Reshaping a nanobody against a zinc ribbon protein

The surface this nanobody covers is a patchwork of loops and short helices, with greasy side chains lying among charged ones. It belongs to a putative zinc ribbon domain-containing protein from Chloroflexota. Every structure and outcome here comes from computation, and none from measurement.

Target: MTSPAAPVCQSCAMPMTKTEEHGTQADGSVHDEYCTYCYQKGAFVTPDQTMESMADFISSMIPAEAIPEGSDAAATARQTLADLKRWQ

Starting nanobody: QVKLEESGGGLVQAGGSLRLSCAASGSTNSLSYVGWFRQAPGKEREFVADIDLMLGITYYADSVKGRFTIYRDNYKNTVYLQMNSLKPEDTAVYYCNARARFFAIEYWGQGTQVTVSS

Modelled complex:
Amino acid sequence: MTSPAAPVCQSCAMPMTKTEEHGTQADGSVHDEYCTYCYQKGAFVTPDQTMESMADFISSMIPAEAIPEGSDAAATARQTLADLKRWQ
Amino acid sequence: QVKLEESGGGLVQAGGSLRLSCAASGSTNSLSYVGWFRQAPGKEREFVADIDLMLGITYYADSVKGRFTIYRDNYKNTVYLQMNSLKPEDTAVYYCNARARFFAIEYWGQGTQVTVSS
């Protein structure tokens, strides 16, 4: 499922609806594609994180309403992350 | 599922204070923000304040800055809106709102009436 309303963090898929949610580049300016929890001052906060560990992390926080019929949170997490730039 | 229960609304004279409470229950670990919107009769619902549950950072509409304070309790499942120096223009139904961290999903309370008499 693509996010139709707001850009999503290309590391964790969190929607970024406020400027403060965006990460920062090395010079402190706003990063368009990563959120502040994943990316600060030009670097990933957790550079060694794997797609699998990110999927485990977000799967516990997926609202039931977001899980497609016939699926589960883990599959939804993996499917969501697979299309993101960080994990390609 | 997340459920939001507001309380603390009522009638108060201009210059007075009220504290609204929003108790969240259910799968609250999915939430990124909890906050308040308000809607006066014949007007669109407008943002009032919210708090980032991870970082504790607060955000306010310009119309309430310096008069309203949003904060959470030690248990992180209740968010308060302290409303000071109330004006008749603050009269509205106040709705608790919570946003999921992932996916654009929001939750709304039933609303609580705040009436500020002149």

Numbering runs sequentially along each chain, without an antibody scheme. Every swap is in the nanobody, and each variant is compared with the current lead, initially the starting design.

1. Problem: What comes of valine in place of Asp52, glutamate in place of Arg99, tryptophan in place of Arg101 and valine in place of Phe102? Asp52, in CDR2, grazes target Tyr37. In CDR3, Arg99 hydrogen-bonds to target Thr17, Arg101 rests on Met14, and Phe102 nestles among Cys12, Met14, Ile58 and Met61. Solution: The modelled interaction gets weaker, and no reliable pose emerges. Valine may be too small for the hydrophobic patch under Phe102.

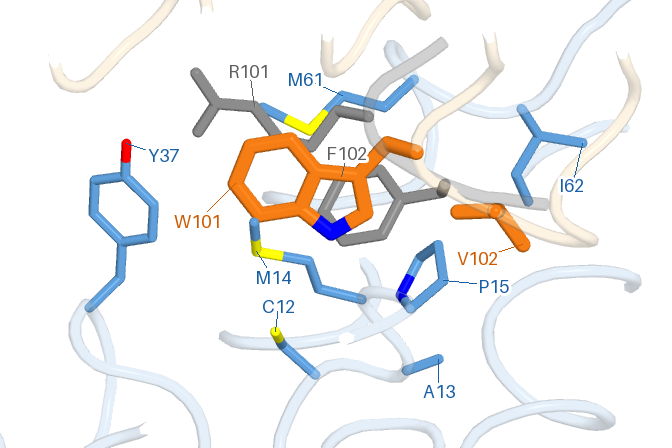
Tryptophan at 101 and valine at 102 near target Met14 and Met61, with old side chains gray, new ones orange and target residues blue. In every panel, a dashed line is a polar contact in that particular model; only those that persist from model to model count as bonds in the text.

2. Problem: How does CDR3 take isoleucine in place of Arg101 and arginine in place of Phe102? Both old residues touch target Met14. Solution: Predicted affinity is lower, and the placement is uncertain. Burying a charge among the target's methionines is a plausible cost, though the swaps cannot be separated.

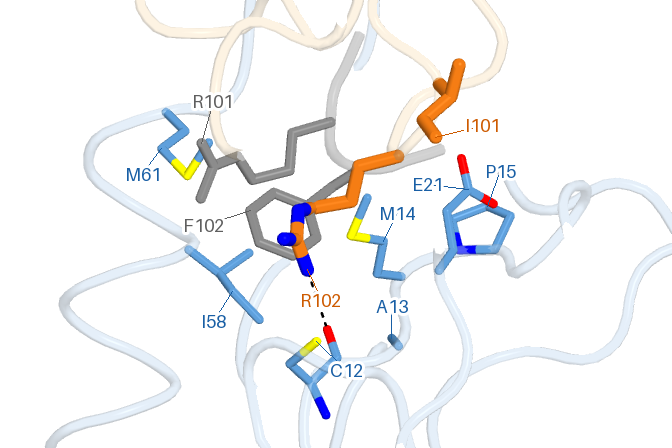
Isoleucine at 101 and arginine at 102 near target Met14, Ile58 and Met61.

3. Problem: What about serine in place of Arg99, the partner of target Thr17, and tyrosine in place of Phe102 on the hydrophobic patch? Solution: Predicted affinity is about level, so the lead stays. Ser99 makes no lasting contact, and binder Asn29 loses its hydrogen bond to the target's Ser60 backbone. Tyr102 covers target Ala13, Met14, Ile58 and Met61, suggesting that a similar ring does much the same job.

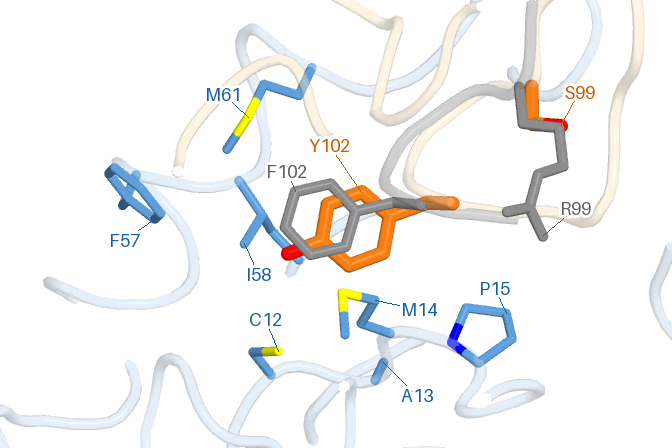
Serine at 99 and tyrosine at 102, with target Met14, Ile58 and Met61.

4. Problem: What follows from tyrosine in place of Asp50, histidine in place of Arg101, glutamine in place of Phe103 and proline in place of Tyr107? Asp50 forms a salt bridge with target Lys18. Arg101 touches target Met14, Phe103 lies against Ile62, Ala66 and Thr76, and Tyr107 meets Glu65. Solution: The predicted effect is strongly negative, with no trustworthy pose. Losing a charge pair and two aromatic contacts together could explain it.

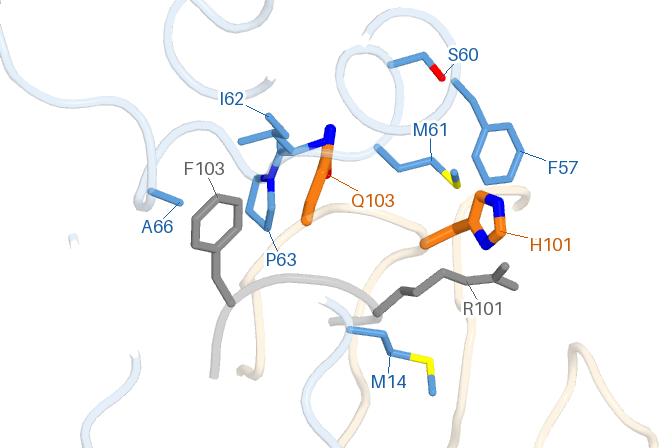
Histidine at 101 and glutamine at 103, overlaid on the earlier pose near target Met14, Ile62 and Ala66.

5. Problem: Next come tryptophan in place of Asp50, valine in place of Met54, leucine in place of Arg99 and glycine in place of Ile105. The old residues meet target Lys18, Tyr37, Thr17 and the Pro63/Glu65/Ala66 stretch, respectively. What happens? Solution: This variant is far less likely to bind, by the model, and has no dependable pose. Tryptophan cannot supply the salt bridge, and glycine may loosen CDR3.

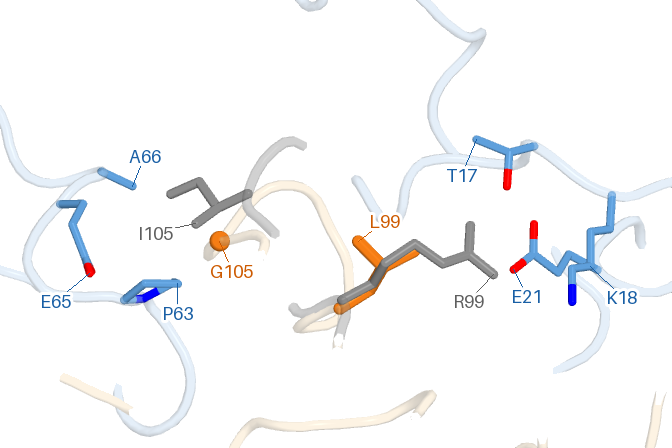
Leucine at 99 and glycine at 105, overlaid on the earlier pose near target Thr17 and Pro63.

6. Problem: What is the effect of alanine in place of Ser30, phenylalanine in place of Tyr33, asparagine in place of Asp52 and phenylalanine in place of Tyr107? In CDR1, Ser30 touches target Met61, while Tyr33 contacts Lys18 and hydrogen-bonds to Glu21. Asp52 brushes target Tyr37, and Tyr107 meets Glu65. Solution: The modelled interaction hardly changes, and the lead stands. Ala30 only skims the target. Both phenylalanines keep their packing, and Asn52 hydrogen-bonds to target Glu20, perhaps offsetting the lost bond to Glu21.

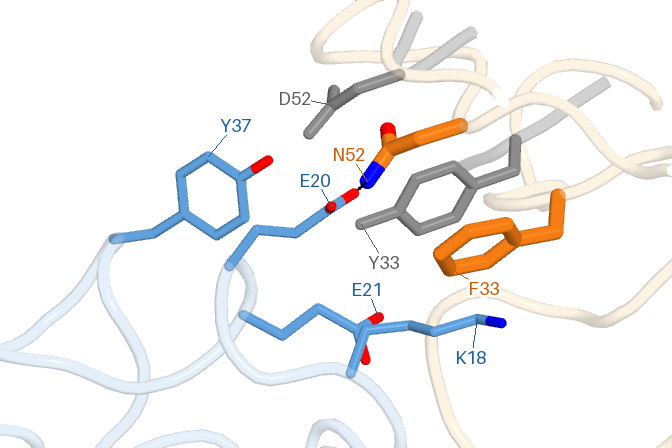
Phenylalanine at 33 and asparagine at 52 near target Lys18, Glu20 and Glu21.

7. Problem: How does the interface respond to methionine in place of both Ser30 and Arg101, and tryptophan in place of both Phe102 and Ile105? The first three touch one or both of target Met14 and Met61, while Ile105 sits by Pro63. Solution: Predicted affinity is much lower, and the pose is unresolved. Two bulky indole rings may overcrowd CDR3.

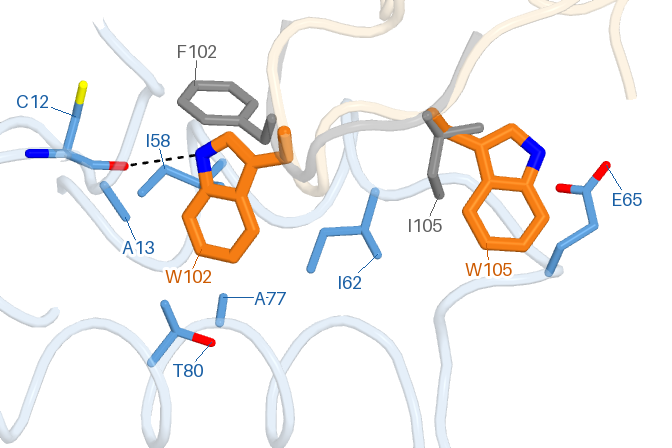
Tryptophans at 102 and 105 near target Cys12, Ile58 and Glu65.

8. Problem: What do threonine in place of Asp50 and tyrosine in place of Arg99 do? The old pair engages target Lys18 and Thr17. Solution: The pair of swaps is computed to be unfavorable, with no convincing pose. Since serine was tolerated at 99, suspicion falls on the lost salt bridge, although tyrosine's bulk could also matter.

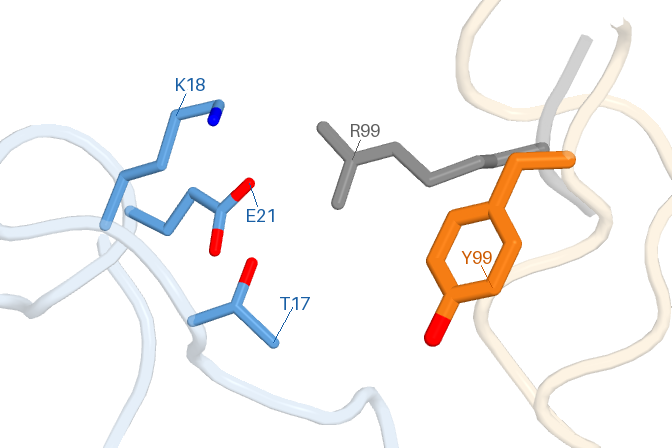
Tyrosine at 99 near target Thr17, Lys18 and Glu21.

9. Problem: Take serine in place of Asp50, aspartate in place of Leu55, and leucine in place of both Ile105 and Tyr107. The originals contact target Lys18, Tyr37, Pro63 and Glu65, respectively. How does this fare? Solution: The modelled interaction gets much weaker and the placement doubtful. The salt bridge goes again, and Asp55 may be repelled by nearby target Glu20 and Glu21.

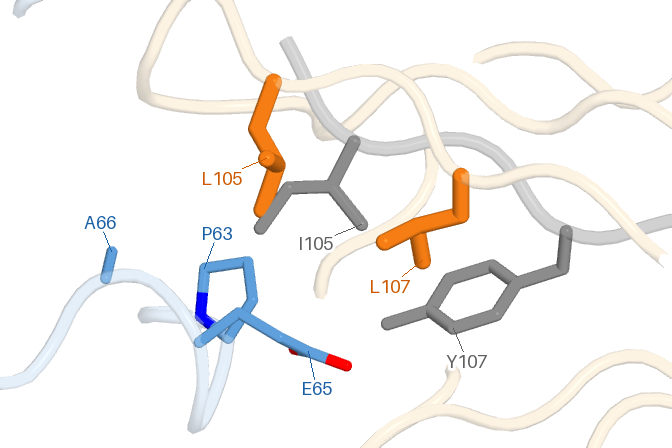
Leucines at 105 and 107 near target Pro63, Glu65 and Ala66.

10. Problem: How does CDR1 take threonine in place of Ser30 and arginine in place of Ser32? Ser30 touches target Met61, and Ser32 has no regular partner. Solution: Predicted affinity is higher, and this variant becomes the current lead. Thr30 reaches target Met61 and Pro63. Arg32 lies against target Met14 and Tyr37 and forms a salt bridge with Glu21. A long, positive side chain seems well suited to an acid bordering greasy surface, though either swap may contribute.

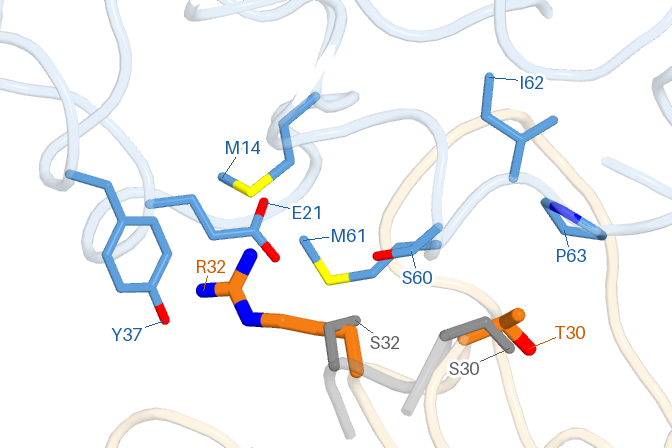
Threonine at 30 and arginine at 32 near target Glu21, Met61 and Pro63.

11. Problem: What comes of tryptophan in place of both Tyr59 and Phe103, histidine in place of Arg101 and leucine in place of Tyr107? In this lead, Tyr59 touches target Lys18, Arg101 meets Met14 and Phe57, Phe103 covers Ile62, Ala66 and Thr76, and Tyr107 hydrogen-bonds to Glu65. Solution: The variant is computed to be highly unfavorable and yields no reliable pose. Tryptophan may overfill the space at 103, and leucine cannot keep the Glu65 bond.

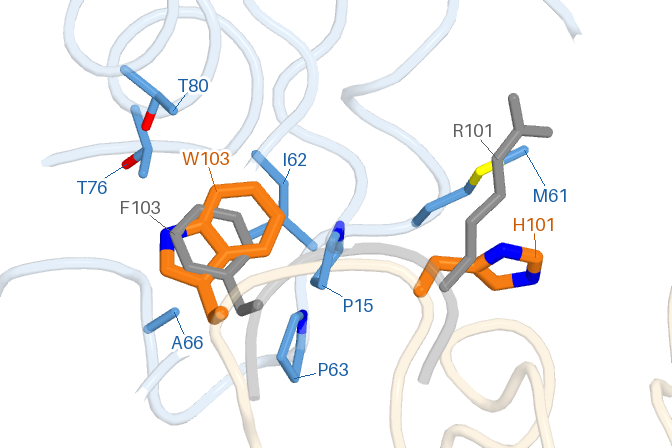
Histidine at 101 and tryptophan at 103 near target Ile62, Ala66 and Thr76.

12. Problem: What about glutamate in place of Arg99, tyrosine in place of Phe102, and valine in place of both Arg101 and Ile105? Arg99 now sits near the like-charged target Lys18. Arg101 touches target Met14 and Phe57, Phe102 fills the hydrophobic patch, and Ile105 meets Pro63 and Glu65. Solution: The modelled interaction gets much stronger, and all four swaps enter the current lead. Tyr102 keeps the patch covered and hydrogen-bonds to the target's Cys12 backbone. Val101 grazes target Met14 and Pro15, and Val105 touches Pro63. Glu99 has no steady partner but plausibly relieves repulsion. Glu99 and Tyr102 each appeared earlier without a gain, so the combination or its context probably matters.

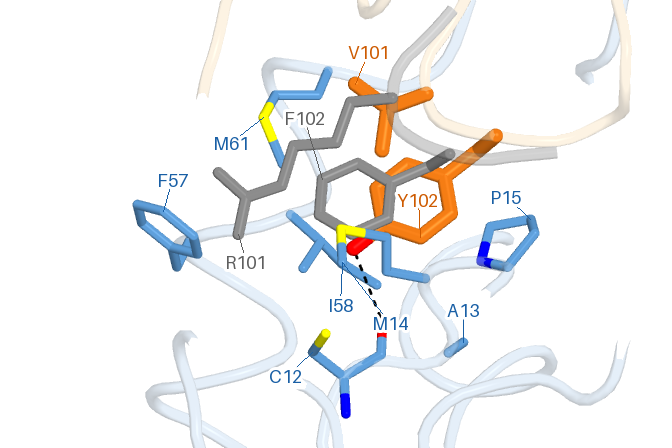
Valine at 101 and tyrosine at 102 near target Cys12, Met14 and Met61.

13. Problem: What follows from methionine in place of Ala104, which has no stable target contact, and leucine in place of Val105, which touches target Pro63? Solution: The predicted effect is negative. Met104 finds no partner, while Leu105 adds target Glu65. Binder Tyr107 loses its packing on that glutamate, and Tyr33 its hydrogen bond to target Lys18, so the larger side chains may shift the fit.

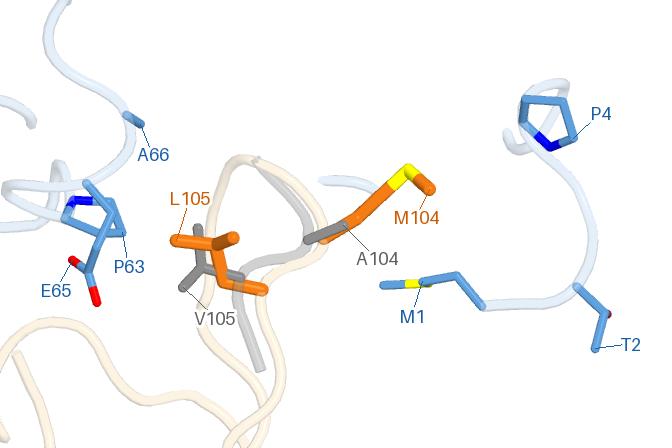
Methionine at 104 and leucine at 105 near target Pro63 and Glu65.

14. Problem: What happens with glutamine in place of both Asn29 and Tyr33? Asn29 hydrogen-bonds to the target's Ser60 backbone, and Tyr33 to Lys18 and Glu21. Solution: Predicted affinity is essentially unchanged, leaving the lead in place. Gln29 keeps the backbone bond, but Gln33 only brushes target Lys18. Tyr33's hydrogen bonds appear dispensable.

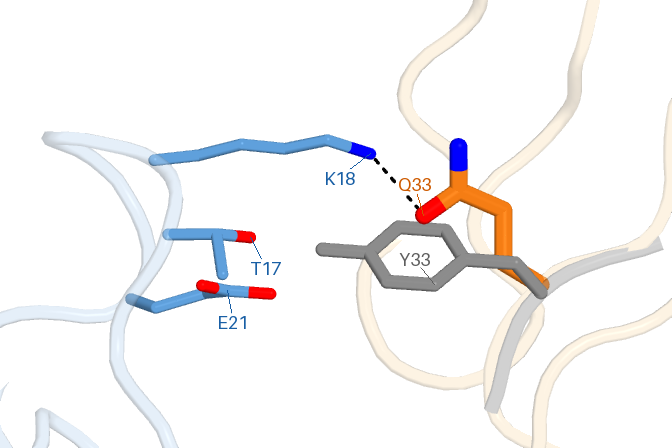
Glutamine at 33 near target Thr17, Lys18 and Glu21.

15. Problem: What is the effect of serine in place of both Thr30 and Ala100? Both touch target Pro63, and Thr30 also meets Met61. Solution: By the model, this variant is less likely to bind. Ser30 keeps both partners, while Ser100 only skims the proline. More polar side chains may suit this nonpolar spot less well.

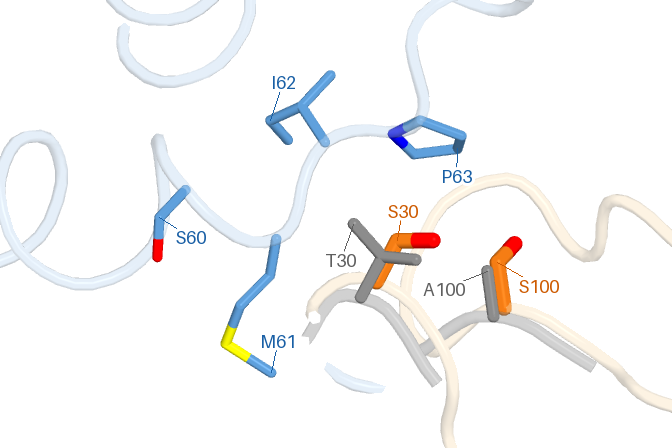
Serines at 30 and 100 near target Met61 and Pro63.

16. Problem: Consider valine in place of both Tyr59 and Ala104, leucine in place of Phe103 and tryptophan in place of Tyr107. Tyr59 touches target Lys18, Phe103 covers Ile62, Ala66 and Thr76, Tyr107 bonds to Glu65, and Ala104 has no partner. What results? Solution: Predicted affinity is far lower. Val59 and Trp107 keep their partners and Val104 finds none, but Leu103 holds only target Ala66. That reduced coverage is the likeliest cause, though no variant isolates it.

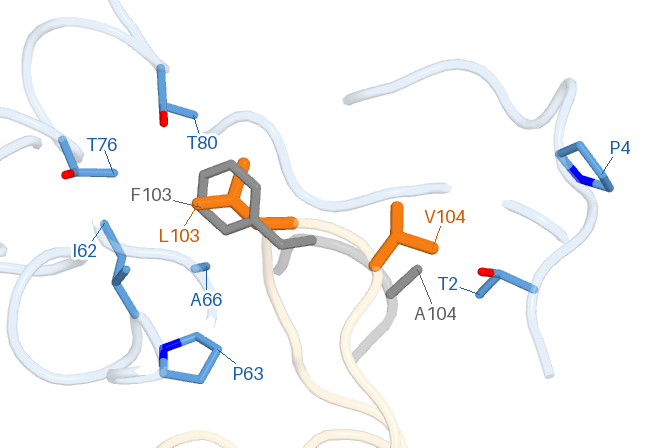
Leucine at 103 and valine at 104 near target Ile62, Ala66 and Thr76.

The best design is variant 12, carrying Thr30, Arg32, Glu99, Val101, Tyr102 and Val105. Its predicted binding is far stronger than the starting design's, with moderate confidence in the modelled interface.

Final nanobody: QVKLEESGGGLVQAGGSLRLSCAASGSTNTLRYVGWFRQAPGKEREFVADIDLMLGITYYADSVKGRFTIYRDNYKNTVYLQMNSLKPEDTAVYYCNAEAVYFAVEYWGQGTQVTVSS

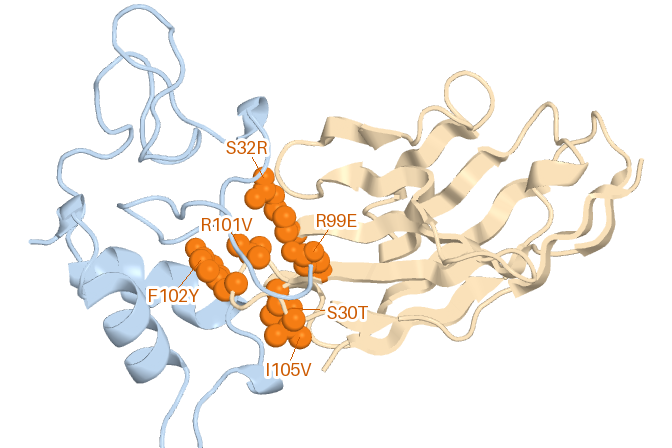
The final complex, with the target pale blue, the nanobody pale orange and the changed side chains as orange spheres.

So what does this target want? The predictions favor two aromatic anchors in CDR3: tyrosine or phenylalanine at 102 on target Met14, Ile58 and Met61, and phenylalanine at 103 against Ile62, Ala66 and Thr76. Around target Pro63 they favor compact side chains with nonpolar surface, namely binder Thr30, Ala100 and Val105, with Tyr107 reaching target Glu65.

On the charged side, they favor binder Arg32 paired with target Glu21, and Glu99 and Val101 together replacing two arginines. Binder Met54 and Leu55 supply hydrophobic cover for target Tyr37. Asp50 seems worth keeping, since every variant lacking it fares worse, although its salt bridge is absent from the final model. Positions 29 and 33 look more forgiving.

The predictions argue against tryptophan or nonaromatic residues at either anchor, and against leucine, tryptophan or glycine at 105. Because every variant combines swaps, each of these preferences remains an inference.